An antibody Fv against a DUF3168 protein from Croceicoccus

A proline stood out at this site, its rigid, nonpolar ring set in a helical stretch between an aspartate and a glutamate. A second helix with arginines and a lysine lay nearby, along with a short loop running into a strand. The target was a DUF3168 domain-containing protein from Croceicoccus, possibly just one domain of it, and the binder was an antibody Fv.

Target sequence: MEIELRSVMLNAFADNPVLSSELNSITEEAPARASLPWLAITTSASTDWSHKTGRGREIRVAVELQCRGDDPATAALLVRRIEKAIEDISEEQDGFTIVSAHFLRARTEQRRPAVRAILFEYRFRLLAH

Starting heavy and light chains: VH: QVQLQQSGADLVRPGASVKLSCTASGFTSDFLVIHWVKQRPEQGLEWIGRINLNSGSTKYAPKFQDKATLTADTSSNTAYLQLSSLTSEDTAVYYCGRWNRGLSWGQGTTLTVSS VL: DIVMTQSQKLMSTSVGDRVSITCKASQIIEQELAWYQQKPGQSPKPLIYLASKRHTGVPDRFTGSGSGTDFTLTINNVQSDDLADYFCLQYYSSPLTFGAGTKLELK

Structure prediction before any mutation:
């Protein structure tokens, strides 16, 4: 379920018209060479969330947006659209149901003088079909 | 720059099915998402749906859920629009488009449904 | 479904004039609005995306404005080559929906 969820998330970002147009890369790992801005799913972790009626997983996923430090309007646009793309993911998936997708936290990190990273963490709760 | 080439005009009988194609070339994106749009002179433009060629994932407008089927061949970067149980209401120009700061449209395919 | 309304189906103008074409959404769509130009027998040509940003190669006499529900395409110094159909598209949520269009013609 974790690998499938990461794939679902990448496709949700690519399917969002704003993200697909304005991001130079949408990847599962930070790209070695990509122009800013880019988006990547960086890390994930899962724990058991099974019930007597079925198997489940709780998955925490970290997503990284890197932007130019001098372009706050584009950063704000992309942050709102990352959140929207995640909210727009359908509950019914092939092989599992997404019961919840919950924003946990976001933080900003400076990576270089002109580069800012914005890190988002979400918690998904899934039930196997 | 991405170029979209659509299949040629087609004339079909009511009740038949047809499969229209859209081939993408000249792009370097990791993902390719193809949209389909129907245009009739008096009815305007209607979004049919889209397909993500990487995942095979589809989304349809409600009015086209039982009329249209979107498929793809990732080896040739080709998207297909299949229309079933054709009627005169399906006579239209069909566009495919790729999202790039607005839809970048193919040349369109004219479908005529006539007995 | 989000309904996009262009209240003017036909607008008559003269070369050199300023024309404003409106598009109203049935609910808030933020900035996810595009404008297109279409001439008979041709595919739509993109003009504006994100309500106000010009597509590559579009002359700056075309400007887009608005947010939320009310949007305007303004054409300054209308040229004869600008006589076409103009329509909006919302891409905020599925299904994507189009305005019915506004035809611009000479007086």
């Amino acid at each position: 379920m974790e690998i499938e969820l990461r794939s679902v998330m990448l496709n949700a970002f690519a399917d969002n018209p704003v993200l697909s147009s304005e991001l130079n890369s949408i990847t599962e790992e930070a790209p070695a060479r990509a122009s800013l801005p880019w988006l990547a799913i960086t890390t994930s972790a899962s724990t058991d969330w099974s019930h007597k009626t079925g198997r489940g997983r709780e998955i925490r996923v970290a997503v990284e947006l890197q932007c130019r430090g001098d372009d706050p309007a584009t950063a704000a646009l992309l942050v709102r659209r990352i959140e929207k793309a995640i909210e727009d993911i359908s509950e019914e998936q092939d092989g599992f149901t997404i019961v919840s997708a919950h924003f946990l936290r976001a933080r900003t990190e400076q990576r270089r003088p002109a580069v800012r990273a914005i890190l988002f963490e979400y918690r998904f709760r899934l039930l196997a079909h | 720059q991405v170029q979209l080439q659509q299949s040629g005009a087609d004339l079909v009988r009511p009740g038949a099915s047809v499969k229209l194609s859209c081939t993408a070339s000249g792009f370097t994106s990791d993902f390719l998402v193809i949209h389909w749009v129907k245009q009739r002179p008096e009815q305007g433009l209607e979004w049919i749906g889209r397909i993500n060629l990487n995942s095979g994932s589809t989304k349809y407008a409600p009015k086209f859920q039982d009329k249209a089927t979107l498929t793809a061949d990732t080896s040739s970067n080709t998207a297909y629009l299949q229309l079933s149980s054709l009627t005169s209401e399906d006579t239209a120009v069909y566009y495919c488009g790729r999202w790039n700061r607005g839809l970048s449209w193919g040349q369109g395919t004219t479908l005529t449904v006539s007995s | 479904d989000i309904v996009m309304t262009q209240s003017q189906k036909l607008m008559s103008t003269s070369v050199g004039d300023r024309v404003s074409i409106t598009c109203k959404a049935s609910q808030i769509i933020e900035q996810e609005l595009a404008w297109y130009q279409q001439k008979p027998g041709q595919s739509p040509k993109p003009l504006i995306y994100l309500a106000s940003k010009r597509h590559t190669g579009v002359p700056d006499r075309f400007t887009g404005s608005g947010s939320g529900t009310d949007f305007t395409l303004t054409i300054n110094n209308v040229q004869s080559d600008d006589l076409a159909d103009y329509f909006c598209l919302q891409y905020y949520s599925s299904p994507l929906t189009f305005g019915a269009g506004t035809k611009l013609e000479l007086k």

All structures and all shifts in binding were computed, and none was checked by experiment. Numbering runs sequentially along each chain, without an antibody numbering scheme. Binder residues are marked heavy-chain or light-chain, and unmarked ones belong to the target.

At the start, heavy-chain Trp99 and light-chain Tyr91 rested against that proline, Pro17. Heavy-chain Arg50 and Arg101 paired with Asp15 and Glu22 respectively, while light-chain Glu30 and Glu32 faced the basic helix. Each mutant was built on, and compared with, the best design so far, which we call the baseline.

1. The first mutant had glycine in place of heavy-chain Asn54, aspartate in place of heavy-chain Ser55 and isoleucine in place of light-chain Glu30. It came out far behind in the prediction. Light-chain Glu30 had formed salt bridges with Arg80 and Arg81, which isoleucine cannot do. In CDR-H2, heavy-chain Ser55 had only grazed Asn11, and heavy-chain Asn54 had no lasting contact. The mutant could not be placed reliably on the target, so there were no new contacts to read and no way to single out a substitution. The starting design remained the baseline.

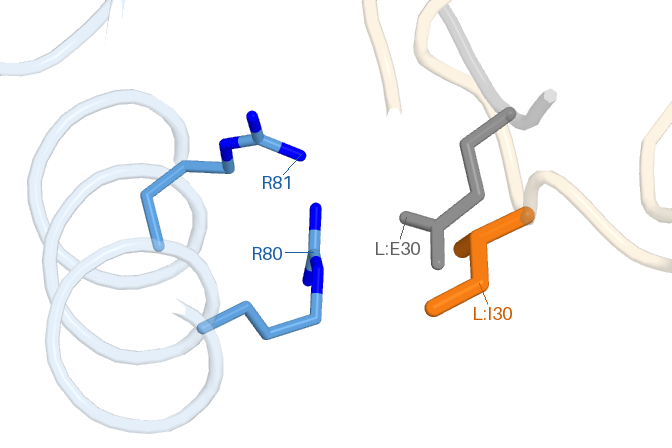
Isoleucine in place of light-chain Glu30 near Arg80 and Arg81, with the old side chain gray, the new one orange and target residues blue. Each close-up shows one of several predicted models, with close polar atoms joined by dashes; the description keeps to bonds found in a majority of the models.

2. With aspartate in place of both heavy-chain Asn100 and light-chain Glu32, the mutant came out ahead in the prediction. The shorter light-chain acid kept its salt bridge to Arg81 but left Val18. Light-chain Tyr91 now reached Val18, light-chain Gln31 met Leu77, and light-chain Tyr92 lay against Arg81. Heavy-chain position 100 brushed Ser21 before and after, and heavy-chain Arg101 lost its bridge to Glu22. A shorter acid may have let the light chain settle closer, though the two substitutions were not separated. Both were carried forward.

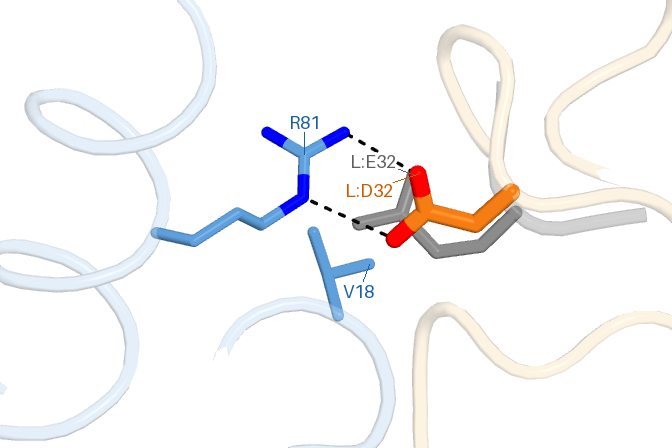
Aspartate in place of light-chain Glu32, with Val18 and Arg81.

3. Alanine in place of heavy-chain Asp100, histidine in place of heavy-chain Arg101 and alanine in place of light-chain Ser93 left the prediction about level. The histidine kept the backbone hydrogen bond to Ser21 and added a hydrogen bond to Glu22. Neither alanine replaced more than a glancing contact. Elsewhere, heavy-chain Asn52 lost its bonds to Asn11 and Asp15, while heavy-chain Ser55 bonded to Asn11 and heavy-chain Asp30 to Ser25. Gains and losses may have cancelled, and the baseline stood.

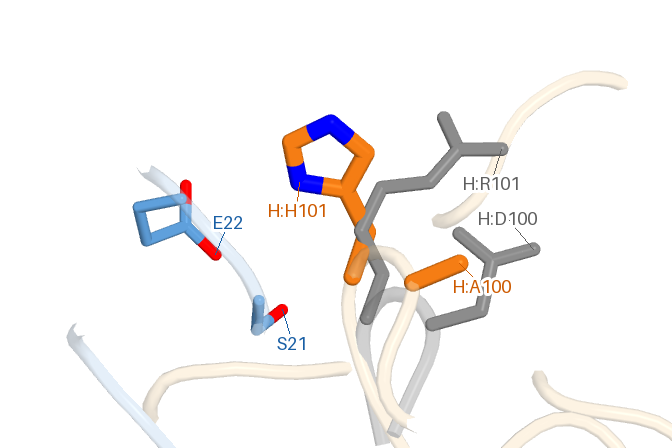
Histidine in place of heavy-chain Arg101 and alanine in place of heavy-chain Asp100, with Ser21 and Glu22.

4. A single substitution in CDR-H1, lysine in place of heavy-chain Ser29, came out ahead in the prediction. The serine had made no consistent contact. The lysine lay along Asn24 and hydrogen-bonded to the backbone of Ser20, Ser21 and Leu23, where the helix gives way to a loop. The end of a helix exposes carbonyl oxygens, and a long, positively charged side chain is well suited to cap them, which probably explains the gain. Next door, heavy-chain Asp30 engaged Ser25 and the backbone of Ile26. The lysine joined the baseline.

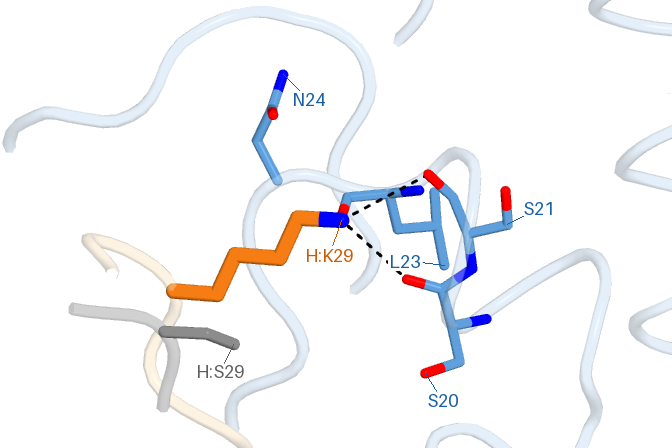
Lysine in place of heavy-chain Ser29, with Ser20, Ser21, Leu23 and Asn24.

5. We then had glycine in place of heavy-chain Arg101, serine in place of light-chain Glu30 and histidine in place of light-chain Tyr91. The prediction put this mutant ahead. Glycine kept the bond to Ser21, which needed only backbone. Serine gave up the salt bridges to Arg80 and Arg81, so their loss alone was unlikely to explain the first mutant. Histidine stayed on Pro17 but left Val18, which light-chain Tyr49 took up. Heavy-chain Lys59 gained a salt bridge to Asp15 and heavy-chain Phe31 reached Leu23, although heavy-chain Trp99 and Gly102 loosened from Ser21. Smaller side chains may have let the Fv seat better, but none could take individual credit. All three were kept.

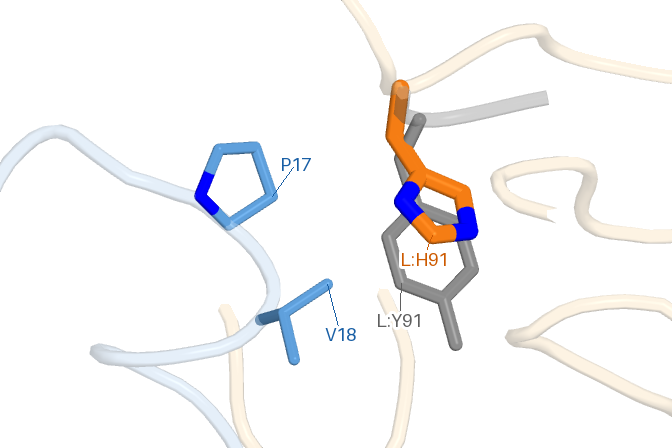
Histidine in place of light-chain Tyr91, with Pro17 and Val18.

6. Proline in place of heavy-chain Lys29, with aspartate in place of heavy-chain Asn52, fell far behind in the prediction. Proline has no hydrogen-bond donor, and the contacts at the helix end vanished. The neighboring heavy-chain Asp30 and Phe31 also lost part of their hold on the loop and strand. The new aspartate dropped the bond to Asn11 and only skimmed Ala14, and its charge may have been unwelcome near Asp15. Either substitution could have contributed, and neither was kept.

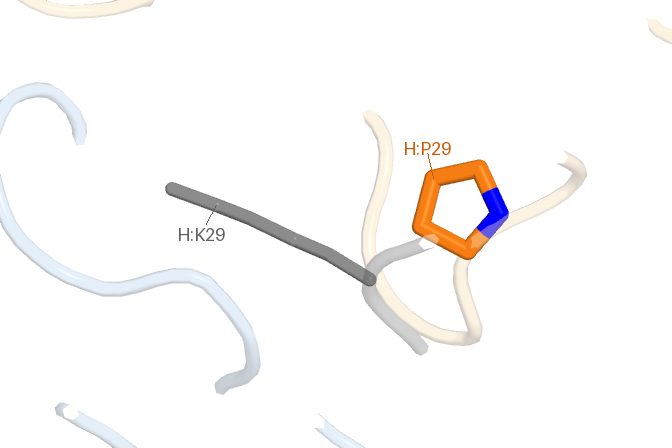
Proline in place of heavy-chain Lys29, with the old binder laid onto the new pose and no target residue close enough to draw.

7. The mutant with leucine in place of heavy-chain Phe31 and tyrosine in place of heavy-chain Ser57 came out behind in the prediction. The phenyl ring had spanned Ala14, Ser20, Leu23, Ser25 and Ile26, whereas leucine reached only Ala14 and Ile26. Tyrosine added contact with Val8 and Asn11, where serine had hardly reached. However, heavy-chain Asp30 loosened, and heavy-chain Lys59 lost its bridge to Asp15. The patch seemed to prefer a broad ring, though the tyrosine might also have disturbed the fit. The baseline was unchanged.

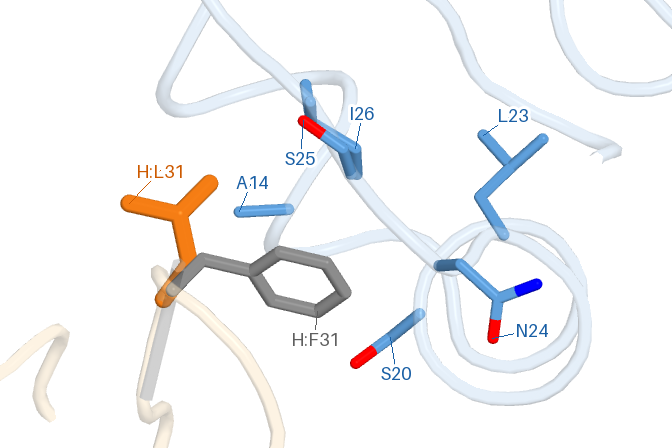
Leucine in place of heavy-chain Phe31, with Ala14, Ser20, Leu23, Asn24, Ser25 and Ile26.

8. In CDR-L1, tryptophan in place of light-chain Gln31 and glutamine in place of light-chain Asp32 put the mutant far behind in the prediction. The original glutamine had skirted Leu77, Arg80 and Arg81, and the tryptophan found no stable partner. At light-chain position 32, the neutral amide lost the salt bridge to Arg81 and merely brushed Lys84. Light-chain Tyr49 also came off Val18 and Ser21. Removing the remaining acid facing the basic helix was a plausible cause, as was the added bulk. Both were dropped.

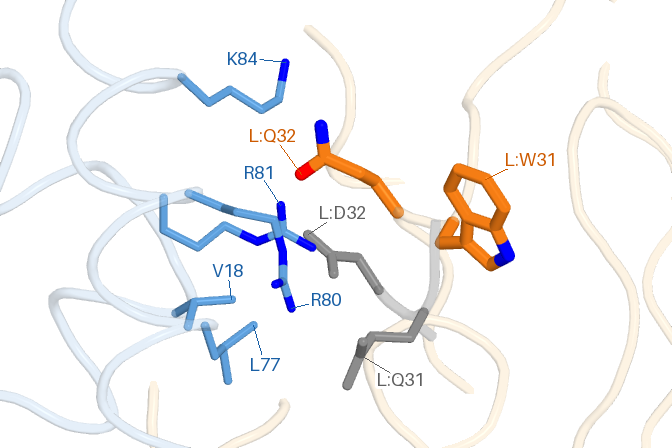
Glutamine in place of light-chain Asp32 and tryptophan in place of light-chain Gln31, with Val18, Leu77, Arg80, Arg81 and Lys84.

9. Next came tryptophan in place of light-chain Asp32 and glutamine in place of light-chain Leu50, and the prediction placed them far behind. The tryptophan traded the Arg81 salt bridge for contact with Val18, Glu22 and Leu77. The glutamine bonded to Glu22, leaving Val18 and Leu77, which the leucine had covered. The pose shifted, and despite some new contacts the heavy chain lost interactions with Asn11, Ala14 and Asp15. Burying a large ring apparently did not make up for a lost charge pair and a displaced interface. The baseline held.

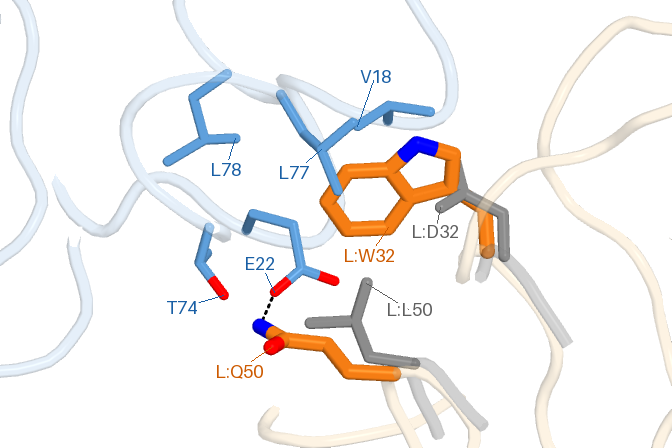
Tryptophan in place of light-chain Asp32 and glutamine in place of light-chain Leu50, with Val18, Glu22, Thr74, Leu77 and Leu78, the old binder laid onto the new pose.

10. Isoleucine in place of heavy-chain Lys29 and serine in place of heavy-chain Asn52 also came out far behind in the prediction. Neither newcomer kept a regular contact. Isoleucine could not donate bonds to the helix end, and serine was probably too short to reach Asn11. Heavy-chain Asp30 lost its bond to Ile26 as well. The same two positions had changed in mutant 6, so their shares of the loss remained entangled. The baseline kept its lysine and asparagine.

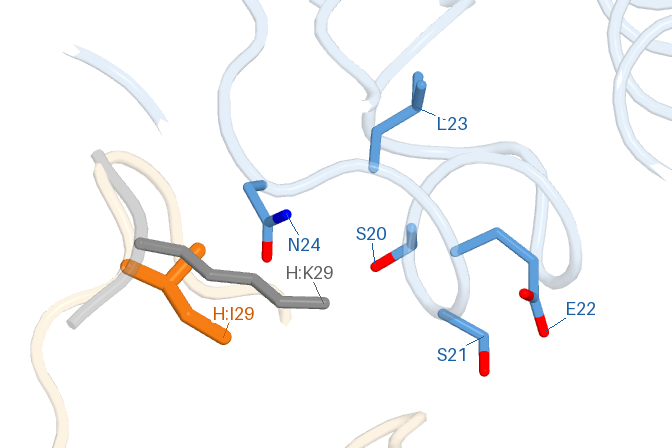
Isoleucine in place of heavy-chain Lys29, with Ser20, Ser21, Glu22, Leu23 and Asn24.

11. On its own, aspartate in place of heavy-chain Gly102 came out behind in the prediction. The glycine had lightly touched Ser21, and the aspartate had no persistent contact. The losses lay elsewhere: heavy-chain Phe31 left Leu23, heavy-chain Lys59 left Asp15 and light-chain Tyr49 left Val18. Local contacts did not explain this, though CDR-H3 may have needed the small size or flexibility of glycine. The glycine stayed.

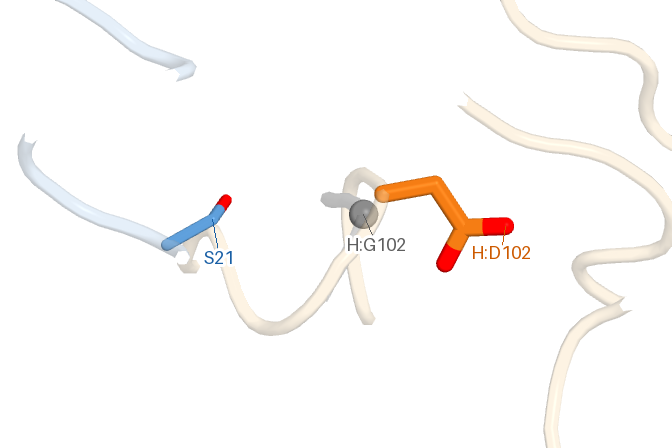
Aspartate in place of heavy-chain Gly102, with Ser21.

12. The prediction was about even for asparagine in place of heavy-chain Arg50 and serine in place of heavy-chain Asp100. A hydrogen bond to Asp15 replaced the arginine's salt bridge and close contact, perhaps tolerably because heavy-chain Lys59 still supplied a positive charge. The serine grazed Ser21 just as the aspartate had, and heavy-chain Trp99 regained contact with that residue. The baseline was retained.

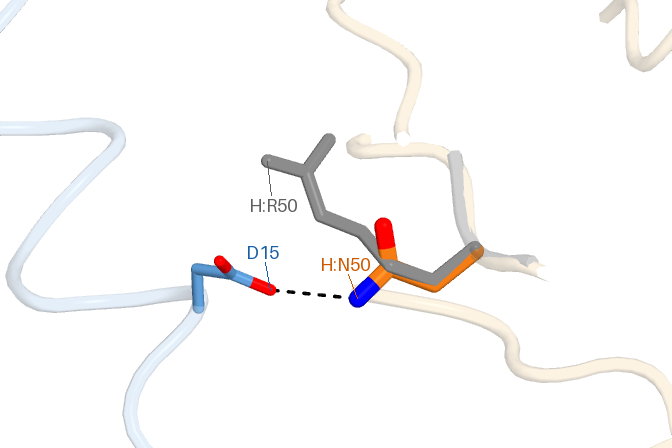
Asparagine in place of heavy-chain Arg50, with Asp15.

13. With threonine in place of heavy-chain Asp30, the mutant came out neither ahead nor behind in the prediction. Threonine preserved the bonds to Ser25 and the Ile26 backbone, and added contact with Thr27 and a backbone bond to Asn24. The position thus seemed to call for hydrogen bonding more than charge. The extra contacts brought no evident benefit, and the aspartate remained.

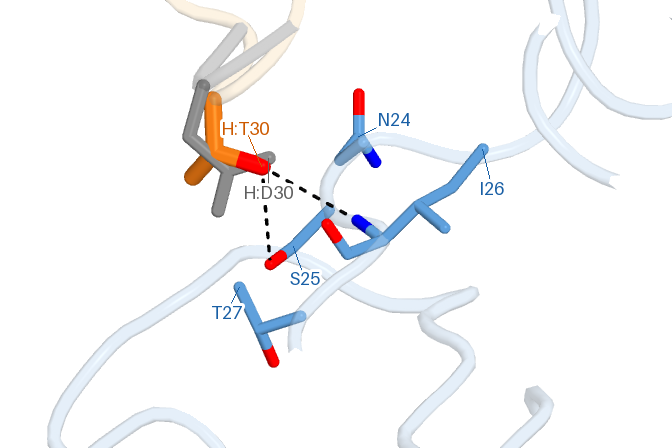
Threonine in place of heavy-chain Asp30, with Asn24, Ser25, Ile26 and Thr27.

14. This mutant had leucine in place of heavy-chain Lys29, serine in place of heavy-chain Asp30 and leucine in place of light-chain His91, and it finished behind in the prediction. The heavy-chain leucine still lay against Asn24 but could not cap the helix. Serine kept the Ile26 bond and lost Ser25, while the light-chain leucine stayed on Pro17. Nonpolar contacts with Val18, Leu23 and Leu77 were lost elsewhere. The missing lysine was a likely contributor, though it was not isolated here. Nothing was carried forward.

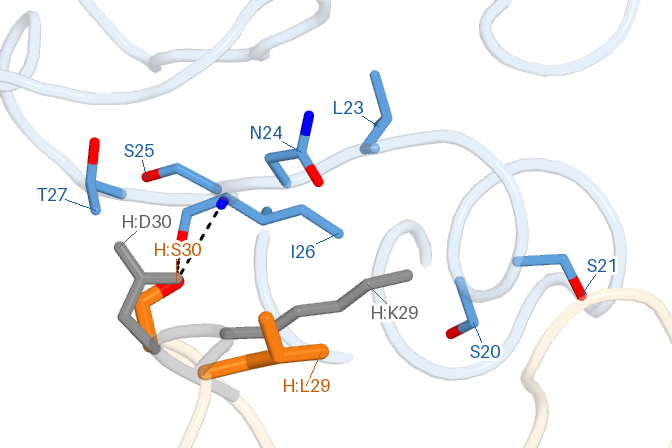
Serine in place of heavy-chain Asp30 and leucine in place of heavy-chain Lys29, with Ser20, Ser21 and the stretch from Leu23 to Thr27.

The best design overall was mutant 5, which came out far ahead of the start in the prediction and had a confidently modelled interface. It carried heavy-chain Lys29, Asp100 and Gly101, and light-chain Ser30, Asp32 and His91.

Final heavy and light chains: VH: QVQLQQSGADLVRPGASVKLSCTASGFTKDFLVIHWVKQRPEQGLEWIGRINLNSGSTKYAPKFQDKATLTADTSSNTAYLQLSSLTSEDTAVYYCGRWDGGLSWGQGTTLTVSS VL: DIVMTQSQKLMSTSVGDRVSITCKASQIISQDLAWYQQKPGQSPKPLIYLASKRHTGVPDRFTGSGSGTDFTLTINNVQSDDLADYFCLQHYSSPLTFGAGTKLELK

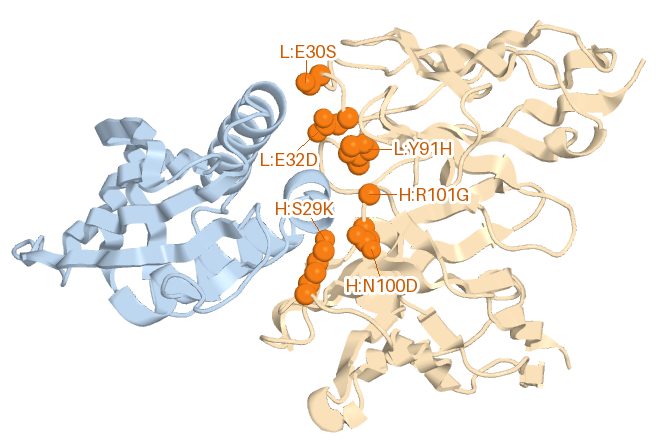
The whole final complex, with the target pale blue, the binder pale orange and side chains that differ from the start as orange spheres.

What did this target want from a binder? Most clearly, the predictions favored a long, positive hydrogen-bond donor at heavy-chain position 29, capping the helix end. Beside it they favored aspartate or threonine at heavy-chain position 30 and, less certainly, an aromatic ring at heavy-chain position 31. On the other side, the favored designs held an acid against Arg81, with aspartate at light-chain position 32 in the best.

Between these anchors, heavy-chain Trp99 and light-chain His91 covered Pro17, and light-chain Tyr49 and Leu50 covered Val18. Heavy-chain Asn52 bonded to Asn11, and Asp15 had basic or polar partners at heavy-chain positions 50 and 59. Light-chain Lys53 paired with Glu22, and light-chain Tyr92 met Lys84, though neither was varied. Heavy-chain positions 100 and 101 tolerated several side chains.

The predictions disfavored aspartate at heavy-chain position 102. They also went against mutants that put a nonpolar residue at heavy-chain position 29, or that removed the acid at light-chain position 32 while adding tryptophan to that loop, although those changes always came with others.